# Minibinder mutations at the surface of a Ruminococcus immunity-domain protein

The target was the Immunity MXAN-0049 protein domain-containing protein from Ruminococcus, or possibly one domain of it. Its site combined nonpolar strand residues with loops bearing charged and aromatic side chains.

Target sequence: MKYYFLIATDTLGSDFIYLDNDEIPKGVKRAAKQSAFQFVERDLQELLLDDRSGQRIPDFICDPHNNVPLISDKMKLVFDECDIRYLYYQRVKLVRKKDGFSERYWLAIPPRIDCMHMDKSCIDSMWNKATKITIDPEKVGNYDIFKIAGVSNHEIIVTDCLKRAIEKNKADSGLFFVEDPNLN

Starting 66-residue binder: MLERVYDSIERMKEGKPTIEDLNILKYFLKYGVGRFDDKQLAKYSPKQIAHIARFFLYEILEALKQ

Here is the predicted structure of the unmutated complex.
């Protein structure tokens, strides 16, 4: 099984919309970091876009400054067809105060799963960070999108099957897939 | 090395990557992060390399705050 990192391209030299990092509720940030949906604010309906953000609407928003993952309706349909029911999904509206622009997205938090081949992986116990990540397919089972349990890493890992489904359905605006030789 | 990586990413937010900036980011990914080689990096555009570098830079910066 081949695995990839899912990386967003939403903030460097592009005209994509992006979140106002300072206005993201603390519960959302915590939930996204820890894969712990109980911290999402009970009445969450909106997230603020940065007034400086652009006009393009990507399928994937996940700025590494906050690691809050958001997916478009098009990408959500792909996830539905792939039977991806184990993410925390929350319908949200992204709103830019400057001009009243709004667009609906899904907050889509992947689970953290026990997926590392421990004999072939390395963890820095000082920072609780995996510095070499080798995935054990037997531990992953049927998950197609996940983060790593027990470490602080923010990498979102996807299977080749989900990557191909995203590409086939052209739900790949504002993202790309990164090969790490140790993932496979 | 981290200050140069940060500066290169900040400059790239405002325009096209320069060859010097791209070389700094590739060096960071190969030798700072240590998870990439030239063959792998050749698969990505300069903009994609910047996004990969930014992802790992922010992970390292977060760890240093601990």
């Amino acid at each position: 099984m081949k695995y990839y990192f899912l990386i967003a391209t939403d903030t460097l030299g592009s005209d994509f919309i992006y979140l106002d990092n300072d206005e993201i509720p603390k519960g959302v940030k915590r939930a996204a970091k820890q894969s712990a949906f109980q911290f999402v604010e009970r009445d969450l309906q909106e997230l603020l876009l940065d007034d400086r953000s652009g006009q393009r609407i990507p399928d994937f928003i996940c700025d590494p400054h906050n690691n809050v993952p958001l997916i478009s309706d098009k990408m959500k349909l792909v996830f539905d067809e792939c039977d991806i029911r184990y993410l925390y999904y929350q319908r949200v509206k992204l709103v830019r105060k400057k001009d009243g622009f709004s667009e609906r997205y899904w907050l889509a938090i992947p689970p953290r799963i026990d997926c590392m081949h421990m004999d072939k992986s390395c963890i820095d116990s000082m920072w609780n960070k995996a510095t070499k990540i080798t995935i054990d397919p037997e531990k992953v089972g049927n998950y197609d999108i996940f983060k790593i349990a027990g470490v602080s890493n923010h990498e979102i890992i996807v299977t080749d099957c989900l990557k191909r489904a995203i590409e086939k359905n052209k739900a790949d605006s504002g993202l790309f897939f990164v090969e790490d030789p140790n993932l496979n | 090395m981290l200050e140069r990586v940060y500066d290169s990413i900040e400059r790239m937010k405002e325009g096209k990557p320069t060859i010097e900036d791209l070389n700094i980011l590739k060096y960071f990914l190969k030798y700072g992060v240590g998870r990439f080689d030239d063959k792998q990096l050749a698969k990505y555009s300069p903009k994609q390399i910047a996004h990969i570098a930014r992802f790992f830079l922010y992970e390292i910066l977060e760890a240093l705050k601990q």

All structures and binding outcomes described here came from computation, and none was measured. Each mutant was built from and compared with the working design, the best binder up to that point.

## The interface rim and nearby positions

The first mutant combined K to M at position 13 with A to I at position 63, and was favored by the calculation. K13 had rested against target L12, whereas M13 only grazed T11 and L12. In helix 4, A63 had contacted target W127, and the larger I63 also reached K129. Fuller nonpolar packing may explain the gain, although neither mutation was tested alone. This mutant became the working design.

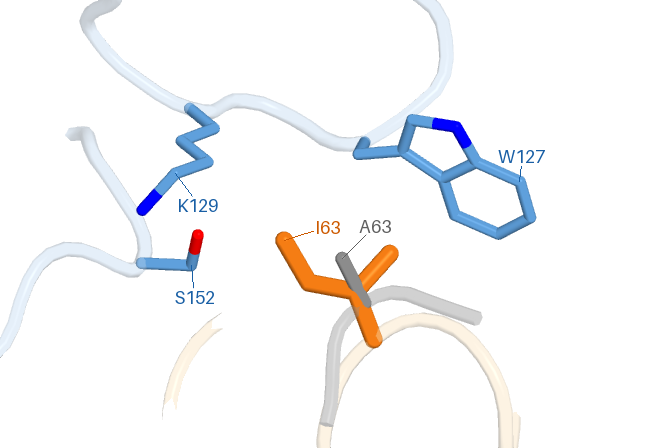
A to I at position 63 beside target W127 and K129, with the old side chain in gray, the new one in orange and target residues in blue. These views use one predicted model apiece and draw its polar contacts as dashes; only those that persist from model to model count as bonds in the text.

R to Q at position 35, with I to L at position 63, was predicted to be neutral and was not kept. Loop residue R35 had lain against target F5 and I133 and formed salt bridges with E155 and D180. Q35 instead hydrogen-bonded to D180, perhaps compensating in part. L63 preserved the isoleucine's contacts, and binder L64 now met target W127.

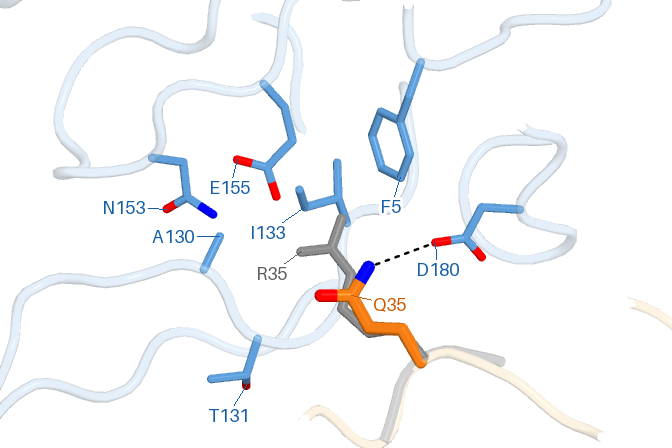
R to Q at position 35 near target F5, I133, E155 and D180.

Q to V at position 40 and Q to L at position 48 together gave a predicted loss. V40, in helix 3, still touched target E179 and P181 but could not make the glutamine's hydrogen bond to the E179 backbone. L48 stayed against target F176. Binder K43, Y44 and H51 also lost some packing, so the cost may have been spread across this edge.

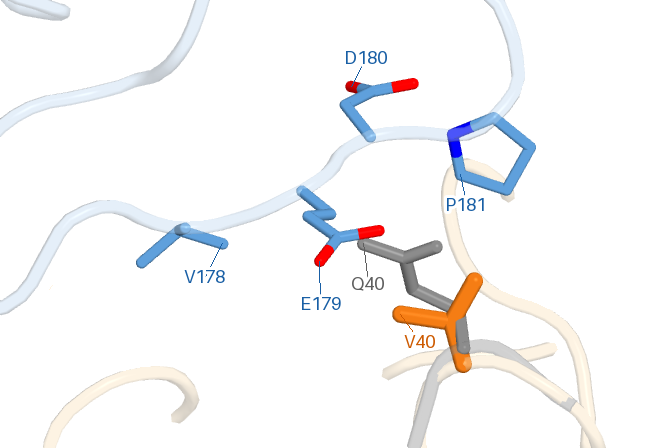
Q to V at position 40 near target E179 and P181.

P to G at position 17 was predicted to be beneficial and was carried forward. Neither residue at this loop position contacted the target steadily, although binder R35 gained a contact with target T131. A more flexible backbone might have let the helices settle differently, but the contacts did not establish a cause.

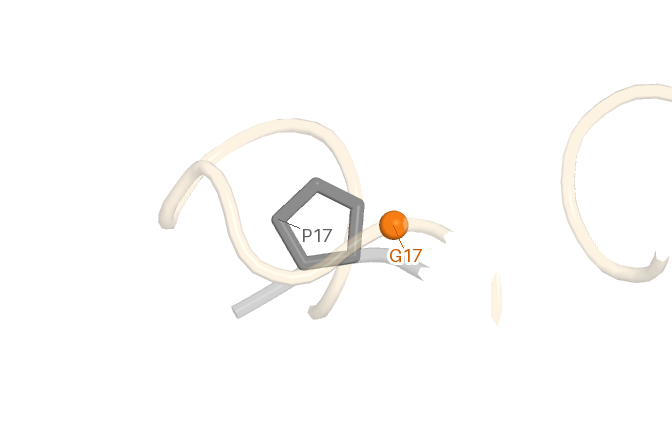
P to G at position 17, with no target residue close enough to be drawn.

## Helix 4 and its surroundings

The calculation strongly disfavored R to Y at position 54 combined with F to H at position 55. Y54 lay against target T11 and P64 but lacked the arginine's salt bridge to D63. F55 had nestled among target I7, P64, H154 and E155, whereas the smaller, more polar H55 retained only I7 and E155. Lost charge pairing and poorer packing could both have contributed.

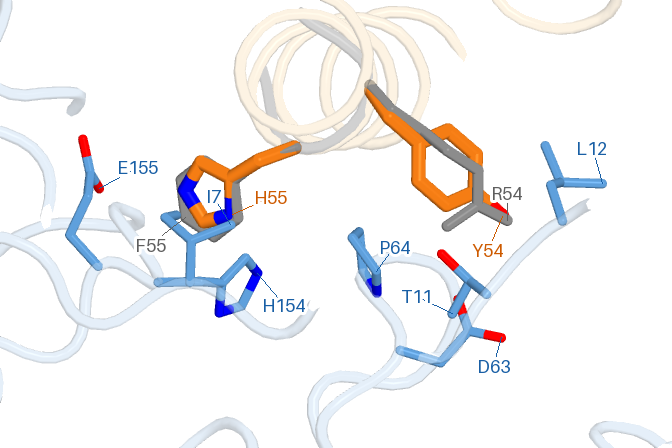
R to Y at position 54 and F to H at position 55 near target I7, T11, D63, P64, H154 and E155.

E to Q at position 10 made no appreciable difference to predicted binding and was not adopted. In helix 1, E10 had no steady target contact, and Q10 merely brushed target L12, suggesting that the charge mattered little there.

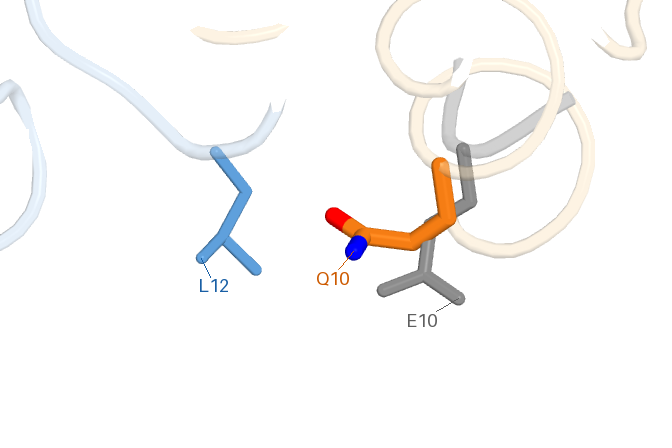
E to Q at position 10 near target L12.

A neutral prediction also followed L to Y at position 57, and leucine was retained. Although in helix 4, neither side chain engaged the target consistently. The contact between binder R35 and target T131 disappeared without evident cost.

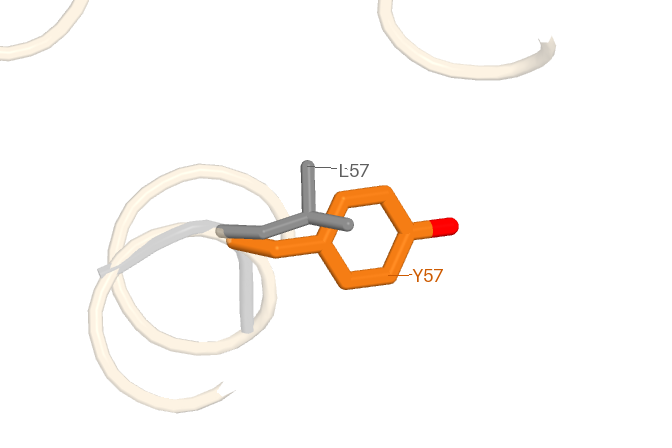
L to Y at position 57, with no target residue within drawing range.

## Facing the target's C-terminal strand and the interface edges

With Y to I at position 44 and I to T at position 52, the mutant was expected to be a much weaker binder, and no reliable bound arrangement emerged. Both original residues had covered target F176 and V178, and Y44 had hydrogen-bonded to the E179 backbone. Removing the aromatic ring while placing a polar threonine at this hydrophobic patch probably undermined the fit.

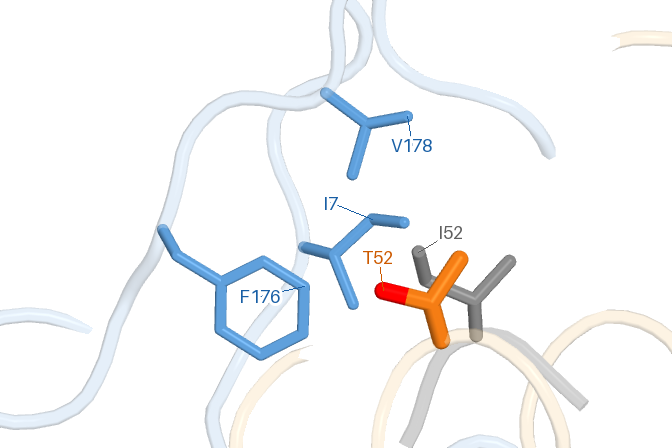
I to T at position 52 near target I7, F176 and V178.

R to E at position 35 was predicted to be deleterious. R35 had contacted target F5, T131 and I133 and paired with E155. E35 gave these up and sat beside the like-charged D180, while binder R54 lost contact with target T11. Because uncharged glutamine had been tolerated in an earlier mutant, repulsion was a likelier explanation than the loss of arginine alone.

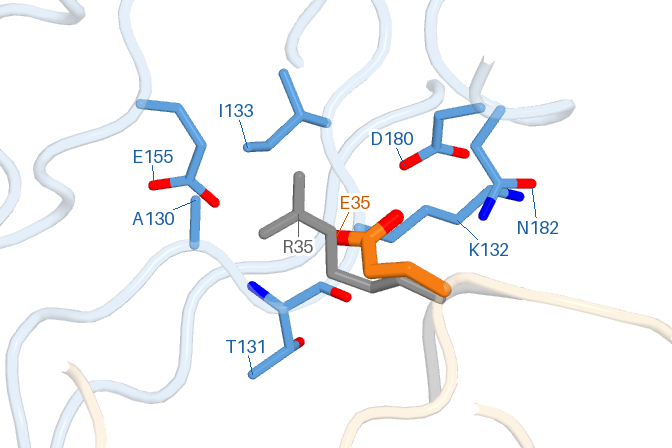
R to E at position 35 near target T131, I133, E155 and D180.

On its own, I to L at position 63 left predicted binding essentially unchanged, so isoleucine stayed. Both isomers lay against target W127 and K129, suggesting that the exact branching was unimportant.

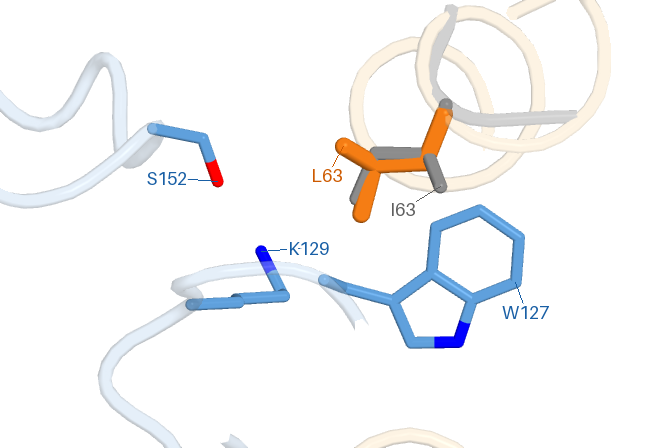
I to L at position 63 beside target W127 and K129.

A large predicted loss accompanied Q to W at position 40 with I to F at position 52. In the working design, Q40 only skimmed target D180, while I52 sat against F176 and V178. The mutant could not be placed on the target with confidence. Either aromatic ring might have been too bulky for its position.

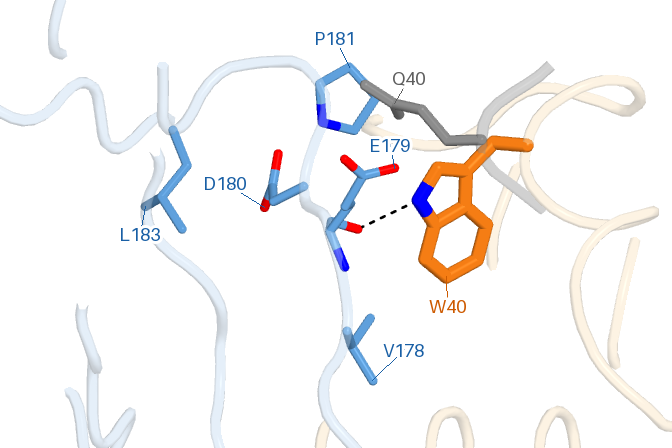
Q to W at position 40 near target E179, D180 and P181.

M to R at position 13, paired with Q to Y at position 40, was strongly disfavored by the calculation, and its binding mode was uncertain. M13 had only lightly touched target T11 and G13, and Q40 target D180, so lost contacts hardly explained the result. Crowding at position 40 would fit the tryptophan mutant too, but was not demonstrated.

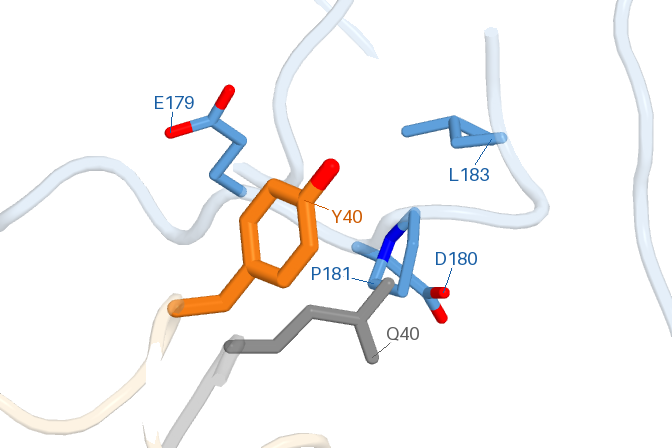
Q to Y at position 40 near target E179, D180 and P181.

## Charged contacts and the middle of helix 4

F to Y at position 56 with E to K at position 59 was predicted to be highly deleterious. E59 had formed a salt bridge with target K129 and a hydrogen bond to the H154 backbone, despite lying near the acidic E155. K59 paired with E155 instead, and Y56 hydrogen-bonded to target D180, where F56 had only grazed E155. The binder shifted, gaining contacts with target D10 and P181 but drawing its R35 away from F5, T131 and I133. The new polar contacts apparently did not make up for the original arrangement.

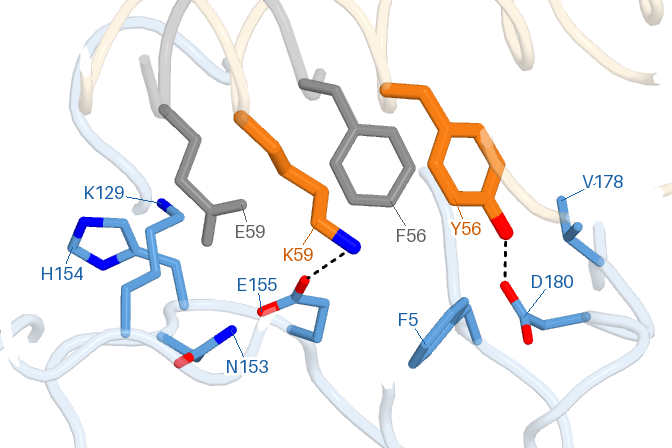
F to Y at position 56 and E to K at position 59 near target K129, H154, E155 and D180.

K to A at position 43 with I to L at position 63 yielded a predicted loss. Alanine removed the packing and salt bridge between helix 3 residue K43 and target E179. L63 kept its usual partners, and binder L64 again met target W127. Since the leucine mutation had been neutral alone, losing the lysine was the probable cause.

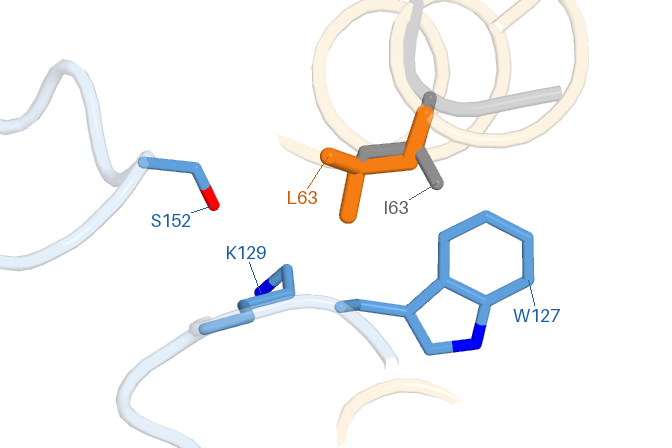
I to L at position 63 near target W127, K129 and S152.

The mutant carrying F to Y at position 55 and F to L at position 56 was expected to be a far weaker binder, with no dependable model of the complex. F56 had made little target contact, whereas F55 had been surrounded by target I7, P64, H154 and E155. An added hydroxyl may not have fitted there, although leucine could also have disturbed the binder's own packing.

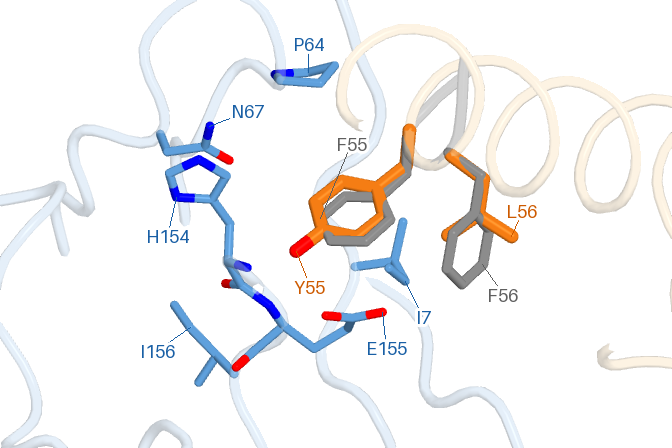
F to Y at position 55 and F to L at position 56 near target I7, P64, H154 and E155.

H to K at position 51 and F to K at position 55 brought a large predicted loss and left the binder's placement unresolved. H51 had rested on target T9 and F176, and F55 on the patch around I7 and P64. Flexible, charged lysines were probably poor substitutes for rings on these largely nonpolar surfaces.

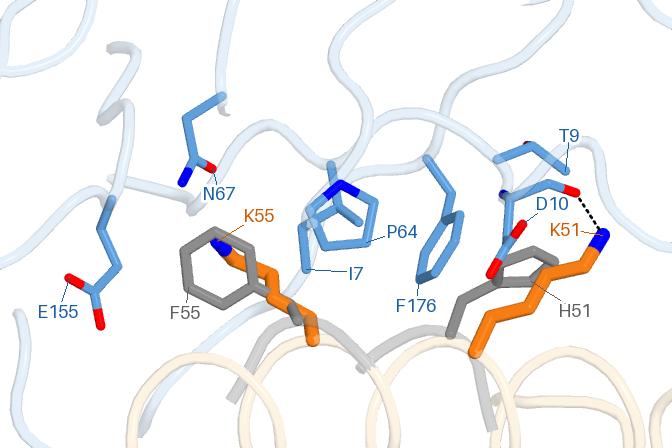
H to K at position 51 and F to K at position 55 near target I7, T9, P64 and F176.

E to D at position 59 was disfavored by the calculation. D59 kept the salt bridge to target K129 and no longer sat close to E155, but lost the hydrogen bond to the H154 backbone. The shorter side chain apparently could not reach both K129 and H154.

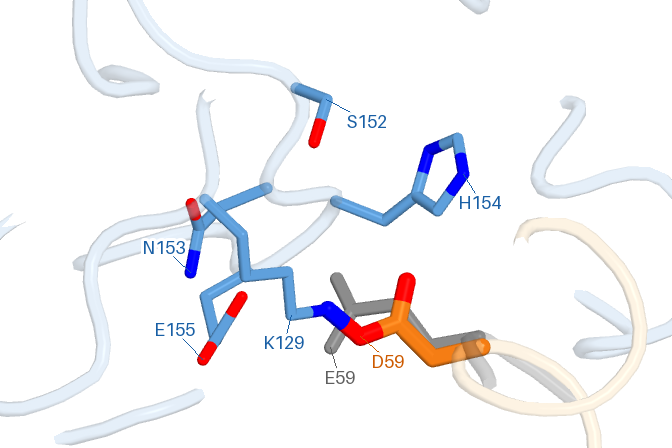
E to D at position 59 near target K129, H154 and E155.

## The interface as a whole

The best design carried M13, G17 and I63. It had a confidently modelled interface and was expected to be a stronger binder than the starting design.

Final sequence: MLERVYDSIERMMEGKGTIEDLNILKYFLKYGVGRFDDKQLAKYSPKQIAHIARFFLYEILEILKQ

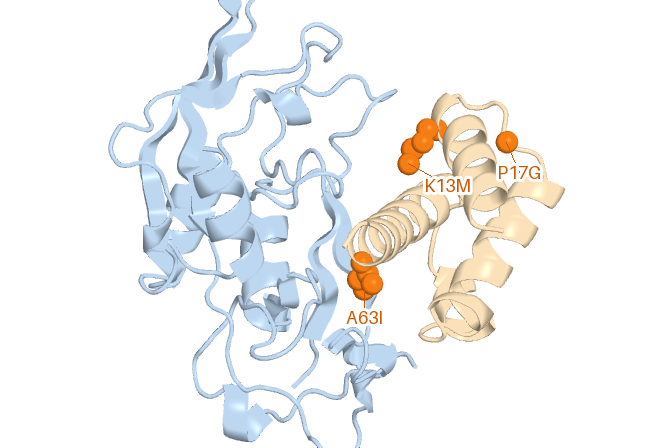
The final complex, with the target in pale blue, the binder in pale orange and side chains that differ from the start as orange spheres.

The predictions favored an interface carried by helix 4 and the segment preceding it. Its nonpolar center placed binder F55 against target I7 and P64, and binder Y44, H51 and I52 around target F176. The supported choices were phenylalanine at 55, an aromatic residue at 44 and a medium aliphatic one at 52, although these were only changed in double mutants. At 63, isoleucine and leucine suited target W127 equally.

Around this center, the calculations favored complementary charges of sufficient reach: binder K43 for target E179, binder R54 for target D63, and glutamate rather than aspartate at 59 for target K129 and the H154 backbone. Binder E62, paired with target K33, and binder F36 and Y58 also made contacts but were never varied. Glycine was preferred to proline at 17, away from the target. The predictions argued against an acidic residue at 35 and, less certainly, against bulky aromatics at 40 and polar or charged replacements in the nonpolar center.